# Fitting a nanobody to a proline-rich surface

A proline, its side chain closed into a small nonpolar ring, sits in a loop just beyond a short strand of the target. Several more prolines lie nearby, along with valines and charged side chains. The target is a CN hydrolase domain-containing protein from Chloroflexota, possibly just one domain of it, and the binder is a nanobody.

Target sequence: MSTSIPSFNQYRVAAIQYEPTLGEKEKNVTALLRLVEEAAQHDARLIVLPEMATTGYCWESRSEVAPYVEPIPGPTTERFQQVAARYGSIIALGLPEVDPTTDVYYNSLALLGPEGVIGTYRKIHSYIAEPRWARVAGRKIT

Starting nanobody: DVQLQASGGGSVQAGGSLRLSCVASQNISDFIFVGWYRQVPGSQRERVALIYGDFISYAGSVEGRFTISRDNAKNSIYLQMNNLKPEDSAVYYCRAFNEDGYWGQGTQVTVSS

Predicted structure:
């Protein structure tokens, strides 16, 4: 064994640099999947995507973002979770979420591991919409 | 505005089958996603099955036993429930989402040992 202690949380982290095209969810997701897979192939154990990476961030209303929101788990998180499973990586994915019980939209971070969704992190907002469309801070609030 | 009428619940013995139906008052192809949820007293509603475009997913506890489907011509969403277990006892709700979500009134499923 070397004099270093590699098992002591020494792992490669990748922060994906990507400028999403507003409203082009499939284009953005396809590009991000390629970048995430490249990072995973280069031994990134934790791969972090930008906030609202799948759609872009500058939305003016609930109606504008509504076509792009997803439950978690949902189609987009499943696609990235498959990469996490293939490479043994953890992926932090930012996307617009809808809570199926409350219909509240969130700017959410889904933490995806080889076995599924590890957790979600929502900006804190229970009952008041942000001026644009959603509010977030802190841990998932249910 | 949008109305969902769920039916098909009832009592069955463990190992039995039920088919739930949900009829929508408008064209179900207009919704971004449709699905079935369930709730036991004292718990929040949980997703059972979801159709989002061509994506279909199930809760792990029902995968392999339940099948969600839809019939656009009949504006209907179905849940075929096979090999039912006592743990599947709940009120089952259909849901349709298009910017806002709409719920059916629920149908009770009771599975006895």
């Amino acid at each position: 064994m070397s004099t270093s202690i590699p098992s002591f949380n020494q792992y490669r982290v990748a922060a994906i640099q990507y400028e999403p095209t507003l409203g082009e969810k499939e284009k953005n997701v396809t590009a991000l999947l390629r970048l995430v897979e490249e990072a995973a192939q280069h031994d990134a154990r934790l791969i972090v995507l930008p906030e609202m990476a799948t759609t872009g961030y500058c939305w003016e209303s609930r109606s504008e973002v509504a076509p792009y929101v997803e439950p978690i788990p949902g189609p987009t998180t499943e696609r990235f979770q498959q990469v996490a499973a293939r490479y043994g990586s953890i992926i932090a994915l930012g996307l617009p979420e809808v809570d199926p019980t409350t219909d509240v939209y969130y700017n959410s971070l889904a933490l995806l591991g080889p076995e599924g969704v590890i957790g979600t992190y929502r900006k804190i907002h229970s009952y008041i919409a942000e001026p644009r469309w959603a509010r977030v801070a802190g841990r998932k609030i249910t | 505005d949008v109305q969902l009428q769920a039916s098909g619940g009832g009592s069955v013995q463990a190992g039995g089958s039920l088919r739930l139906s949900c009829v929508a008052s408008q064209n179900i192809s207009d919704f971004i996603f449709v699905g079935w949820y369930r709730q036991v007293p004292g718990s929040q509603r949980e997703r059972v099955a979801l159709i989002y475009g061509d994506f279909i997913s199930y809760a792990g506890s029902v995968e392999g036993r339940f099948t969600i489907s839809r019939d656009n011509a009949k504006n209907s969403i179905y849940l075929q429930m096979n090999n039912l277990k006592p743990e599947d006892s709940a009120v089952y709700y259909c849901r349709a989402f298009n910017e806002d979500g709409y719920w059916g009134q629920g149908t009770q499923v009771t599975v006895s040992s």

Every structure here is computed, and each effect on binding comes from a calculated assessment of the interface, not an experiment. Numbering runs sequentially along each chain, without an antibody scheme. All mutations are in the binder, and each round is compared with the current lead, the best design so far.

## CDR3 and the CDR2 contacts

Round 1. The binder's F97, in CDR3, rests against target V69, V98 and Y105. What does F97R do to this nonpolar contact?

Prediction: It scores below the starting design, which remains the current lead. No reliable pose emerges. In this setting, a charged side chain probably substitutes poorly for a ring among valines and a tyrosine.

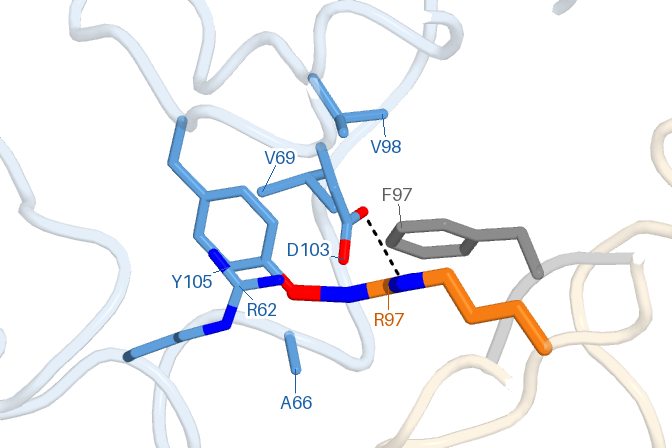
F97R near target R62, V69, V98, D103 and Y105, with the old side chain gray, the new one orange and target residues blue. Dashes in these pictures mark polar contacts in a single prediction; some don't hold up in repeat predictions, and the text doesn't count them.

Round 2. In CDR2, L50 touches target P71, while Y52 lies against target E70, P71 and P75 and hydrogen-bonds to K25 and the V69 backbone. How do L50F and Y52W fare together?

Prediction: The pair scores above the starting design and is carried forward. F50 keeps the target P71 contact, while W52 loses both hydrogen bonds but adds packing against target V69 and V98. Elsewhere, binder Y37 gains a hydrogen bond to target T101 and binder F55 reaches P73. In CDR1, I32 leaves target P67, and F33 leaves P71 and V98. Broader aromatic surfaces may suit the prolines, though this round cannot divide the credit.

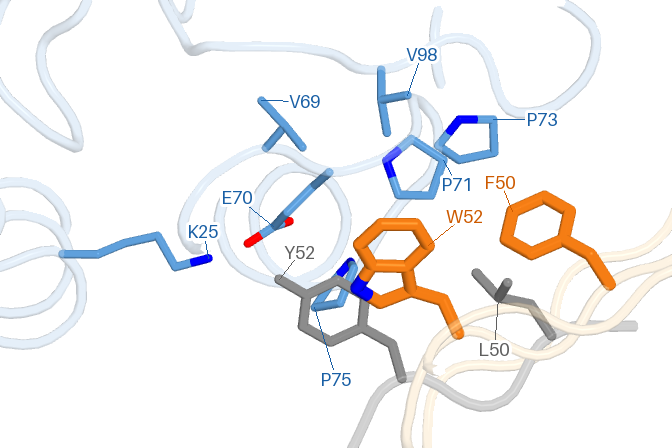
L50F and Y52W with target K25, V69, E70, P71, P73, P75 and V98.

## CDR1 and the outer part of CDR2

Round 3. The binder's F33 now sits on target P100. What follows from F33I, which exchanges its ring for a branched hydrocarbon?

Prediction: The variant scores far below the current lead and cannot be placed with confidence. Hydrophobicity alone seems insufficient, perhaps because proline packs especially well against an aromatic face.

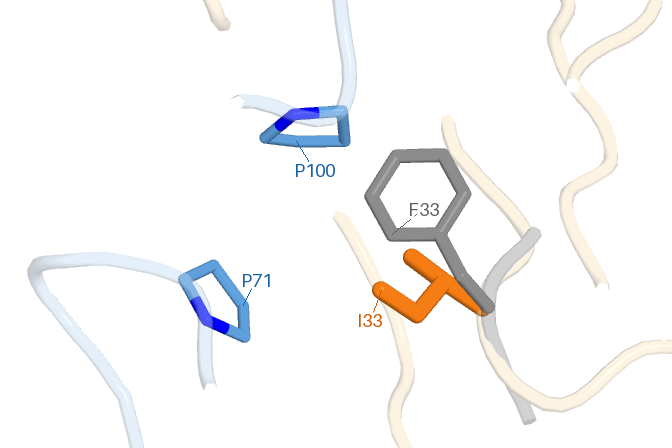
F33I with target P71 and P100.

Round 4. S57, in the binder's CDR2, only grazes target P73. What difference does S57F make?

Prediction: Essentially none. It scores level with the current lead and is not kept. F57 does pack against target P73, but binder E99 loses contact with target A66, so a small gain and a small loss may cancel.

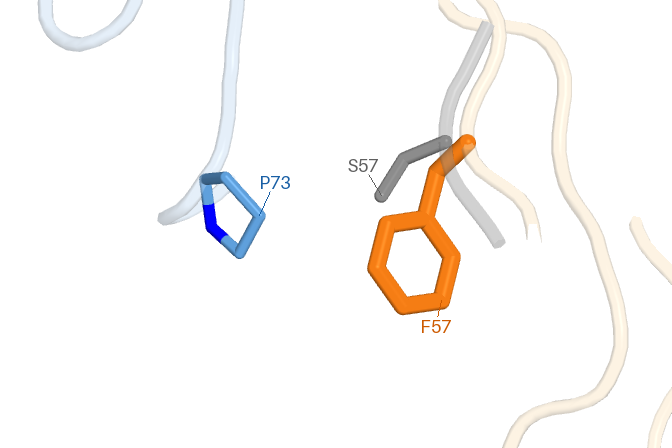
S57F beside target P73.

Round 5. The binder's F55, in CDR2, covers target P73, G74, P75 and E78, and its G101, in CDR3, makes a backbone hydrogen bond to target D103. What happens with F55I and G101Y combined?

Prediction: Together they score far below the current lead, with no dependable pose. Losing a ring or crowding a glycine position could be responsible, and the two cannot be separated here.

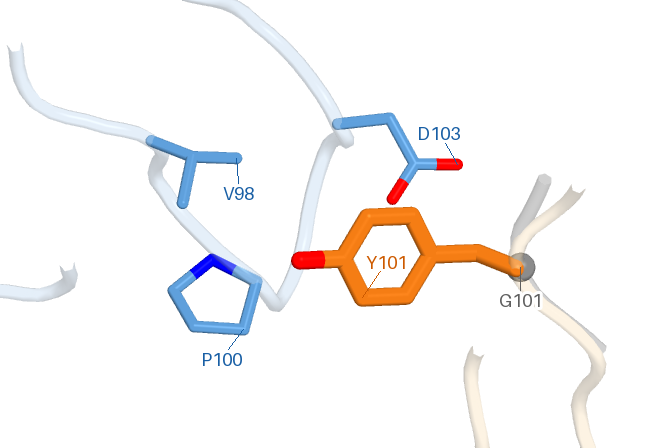
G101Y, laid onto the earlier design's pose, with target V98, P100 and D103.

Round 6. F55Y adds a hydroxyl to the binder ring that spans target P73, G74, P75 and E78. How does the interface respond?

Prediction: The two designs score about the same, so F55 stays. Y55 touches the same four target residues, suggesting that the ring does the work and the hydroxyl adds little.

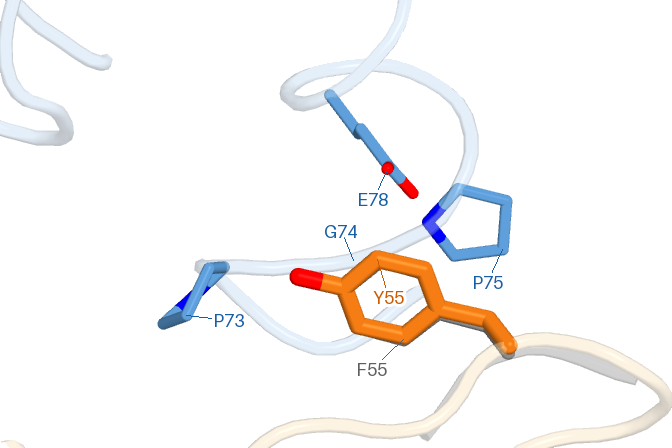
F55Y with target P73, G74, P75 and E78.

Round 7. Where does S57I leave the design, given the serine's faint contact with target P73?

Prediction: It scores far below the current lead, and the pose becomes uncertain. The contacts do not explain why. Since the larger phenylalanine is tolerated, isoleucine's branching near the backbone is a likelier problem than bulk.

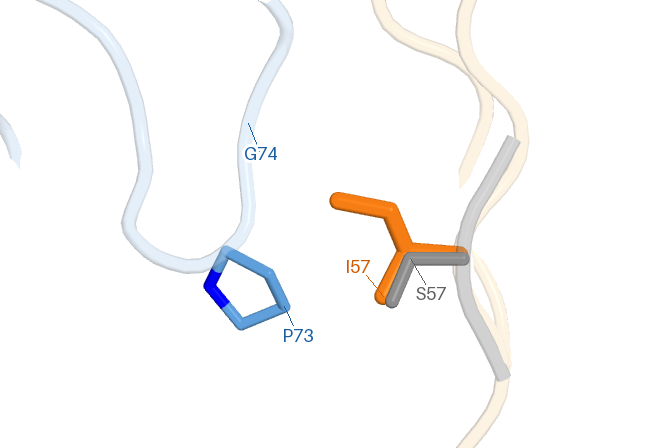
S57I, laid onto the earlier design's pose, with target P73 and G74.

Round 8. F55L puts a leucine in place of the ring lying across target P73, G74, P75 and E78. What is the effect?

Prediction: No convincing pose is found, and the variant scores far below the current lead. Target G74 has no side chain, so a flat ring can probably settle against this stretch more closely than a forked leucine can.

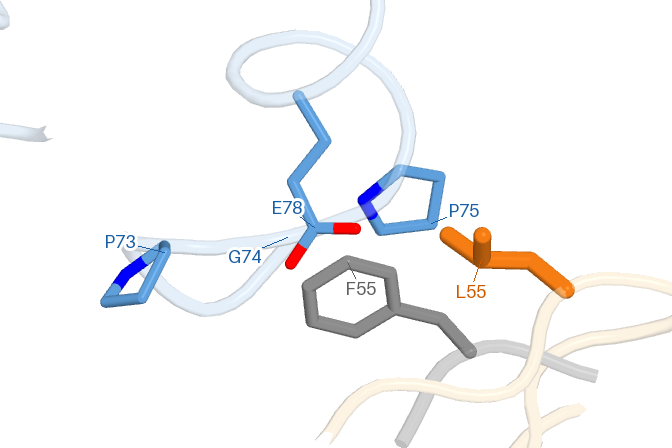
F55L with target P73, G74, P75 and E78.

Round 9. F33W enlarges the CDR1 ring that meets target P100. How does the tryptophan compare?

Prediction: It scores far below the current lead and yields no trustworthy pose. Aromatic character is apparently not enough, and the double ring may be too wide for the space.

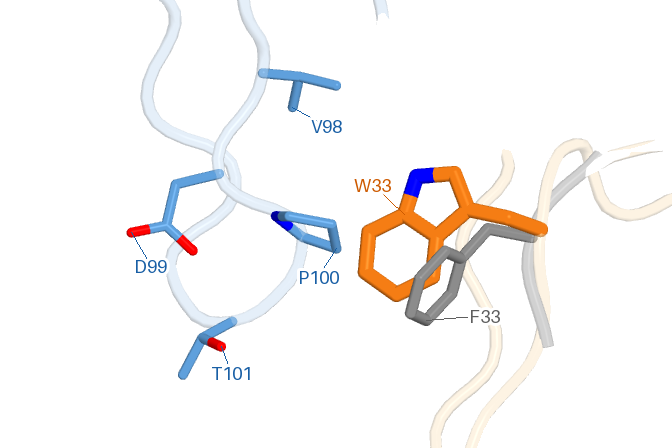
F33W, laid onto the earlier design's pose, with target V98, D99, P100 and T101.

## CDR3 and the target's strands

Round 10. In the current lead, which carries F50 and W52, the binder's F97 touches target V98 and D103. What does F97R do here?

Prediction: It scores far above the current lead and takes its place. R97 forms a salt bridge with target D103 and packs against P100. The gain comes despite the like charge of target R62 nearby and the loss of binder E99's backbone hydrogen bond to that residue.

The same mutation scores below the starting design in round 1. The CDR2 changes seem to have shifted position 97 from a mostly nonpolar patch toward the aspartate, where a positive charge finds a partner. A mutation's value can depend on the rest of the binder.

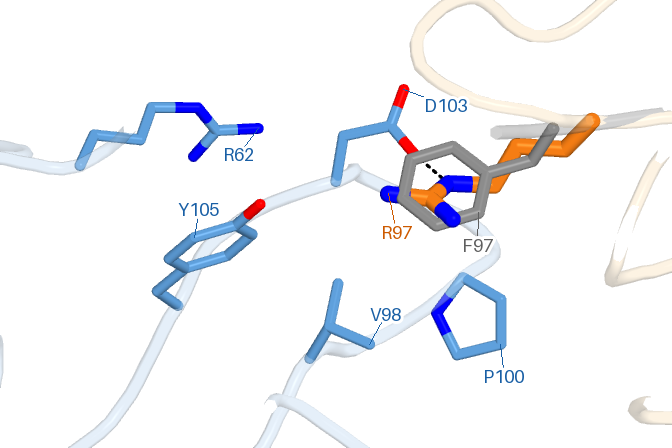
F97R with target R62, V98, P100, D103 and Y105.

## CDR2 along the proline loop

Round 11. With R97 in place, binder F55 still covers target P73, G74, P75 and E78. What does F55I do on its own?

Prediction: Alone, it scores far below the current lead, with no settled pose. Isoleucine presumably lacks the flat face this patch suits. It could account for the round 5 result, although the effect of G101Y remains unknown.

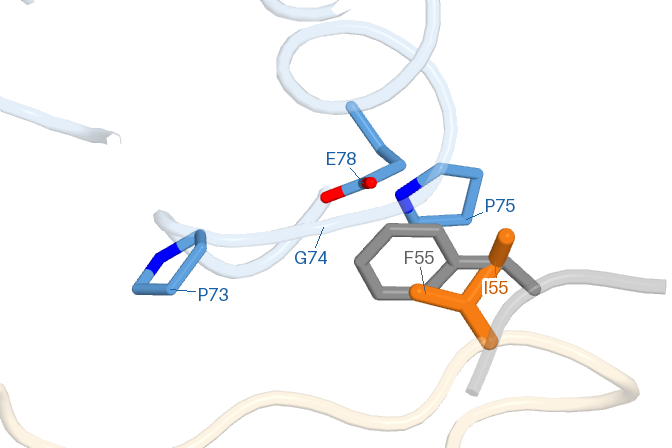
F55I with target P73, G74, P75 and E78.

Round 12. S57K replaces the serine that brushes target P73 with a long, positively charged side chain. How does that turn out?

Prediction: The lysine variant scores far below the current lead. K57 packs against target P73 without forming a salt bridge, and binder D100 comes close to target D103, another negative charge. That repulsion may contribute, but the contacts do not clearly explain so large a drop.

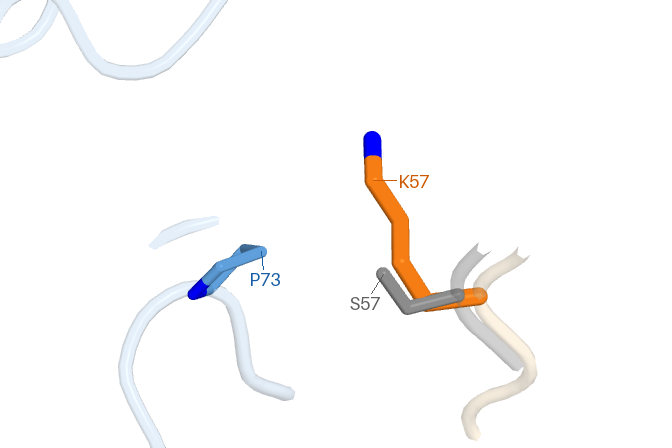
S57K beside target P73.

Round 13. F55L again replaces the ring over target P73, G74, P75 and E78, now with R97 present. What is the result in this background?

Prediction: Once more it scores far below the current lead and cannot be positioned reliably. Leucine and isoleucine each fall short where phenylalanine and tyrosine hold, which points to a need for a ring.

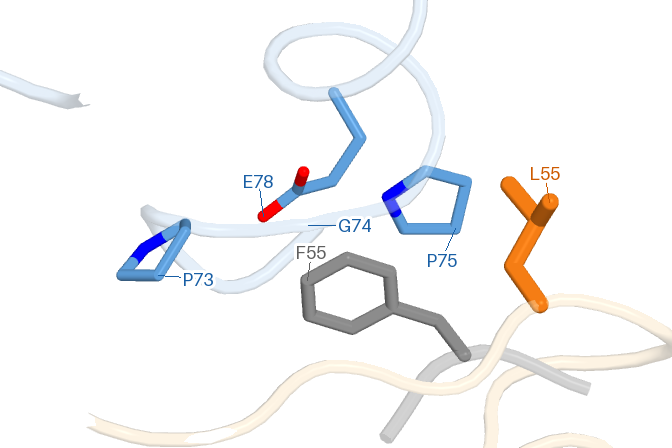
F55L with target P73, G74, P75 and E78.

## CDR1 and CDR2 near the target's P100 loop

Round 14. F33S swaps the binder ring on target P100 for a small polar side chain. What comes of it?

Prediction: The design scores far below the current lead. S33 makes no lasting target contact. Binder R97 leaves target P100, binder Y37 loses its hydrogen bond to T101, and binder W103 loses its packing there. New polar links from binder E99 and D100 to target R62, and from E99 to S63, do not compensate. The ring probably helps seat its neighbours on this loop.

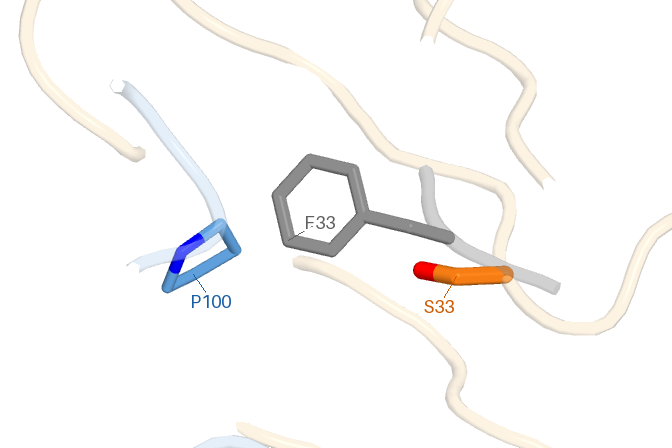
F33S beside target P100.

Round 15. The binder's W52 lies against target E70, P71, P75 and V98. What happens when W52Y restores the original tyrosine while F50 stays?

Prediction: The reversion scores far below the current lead. Y52 regains its hydrogen bond to the target V69 backbone but does not reach V98, and binder R97 slips off target P100. Tryptophan's breadth appears to be worth more than that bond. This isolates a benefit of W52, while F50's own contribution stays untested.

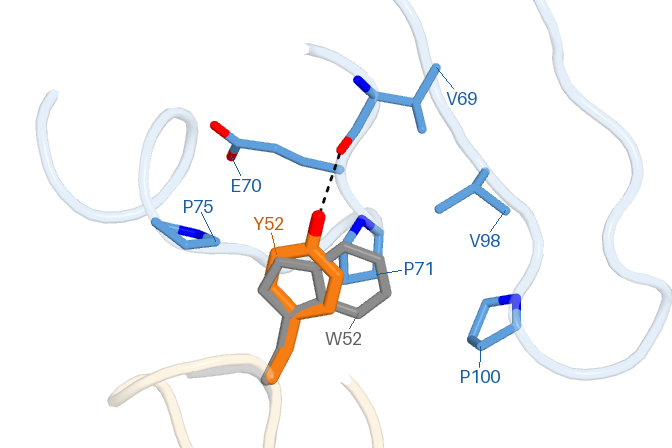
W52Y with target V69, E70, P71, P75, V98 and P100.

Round 16. F33L offers target P100 a leucine in place of the phenylalanine that rests on it. How does it rank?

Prediction: It scores below the current lead, though by less than the serine variant. L33 hardly reaches target P100, binder R97 loses its contact there, and binder Y37 loses its hydrogen bond to target T101. Leucine seems to fill the ring's space only in part.

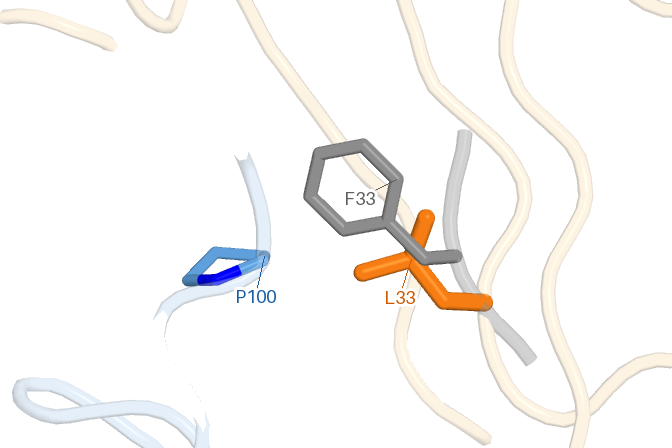
F33L beside target P100.

Round 17. F33Y adds a hydroxyl to the binder ring on target P100. What does that change?

Prediction: The tyrosine variant scores above the current lead and is kept. Y33 stays on target P100, and binder W52 now touches that proline too. No hydrogen bond from the hydroxyl to the target appears, so the gain may come from subtly better packing.

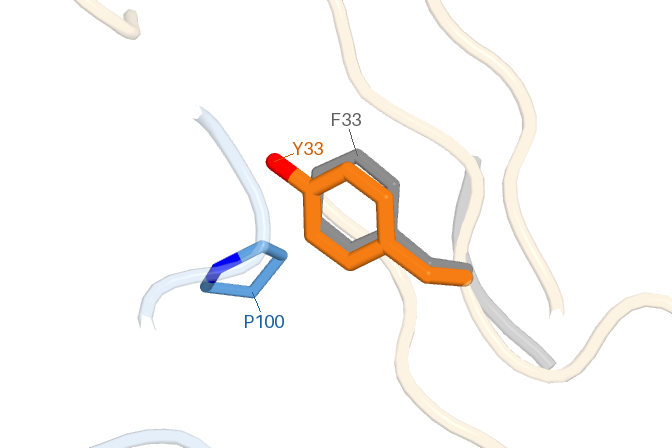
F33Y beside target P100.

## What this target wants from a binder

The best design overall carries F33Y, L50F, Y52W and F97R. It scores far above the starting nanobody, and its predicted interface is confident.

Final nanobody: DVQLQASGGGSVQAGGSLRLSCVASQNISDFIYVGWYRQVPGSQRERVAFIWGDFISYAGSVEGRFTISRDNAKNSIYLQMNNLKPEDSAVYYCRARNEDGYWGQGTQVTVSS

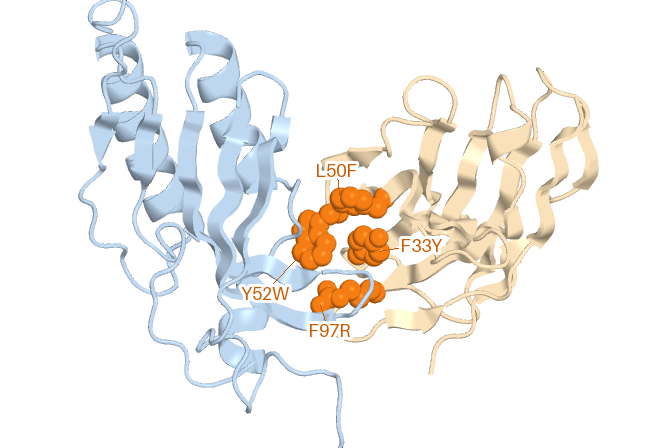
The whole final complex, with the target pale blue, the binder pale orange and side chains that differ from the start as orange spheres.

The predictions favor aromatic rings on the target's prolines. Binder position 33 needs a single six-membered ring against target P100, preferably tyrosine. Position 52 favors tryptophan, which spans target E70, P71, P75, V98 and P100, with F50 alongside on P71. Position 55 takes phenylalanine or tyrosine over target P73, G74, P75 and E78.

They also favor positive charge facing target D103. Binder R95 and R97 both form salt bridges with it, although R97 helps only in designs carrying the CDR2 changes. Framework residues Y37 and W103 complete the modelled interface at target T101.

The changes to avoid are aliphatic side chains at binder positions 33 and 55, serine or tryptophan at 33, a return to tyrosine at 52, and isoleucine or lysine at 57, where serine is enough. For predicted binding, a well-fitted ring and a well-placed salt bridge count for more than simply adding contacts.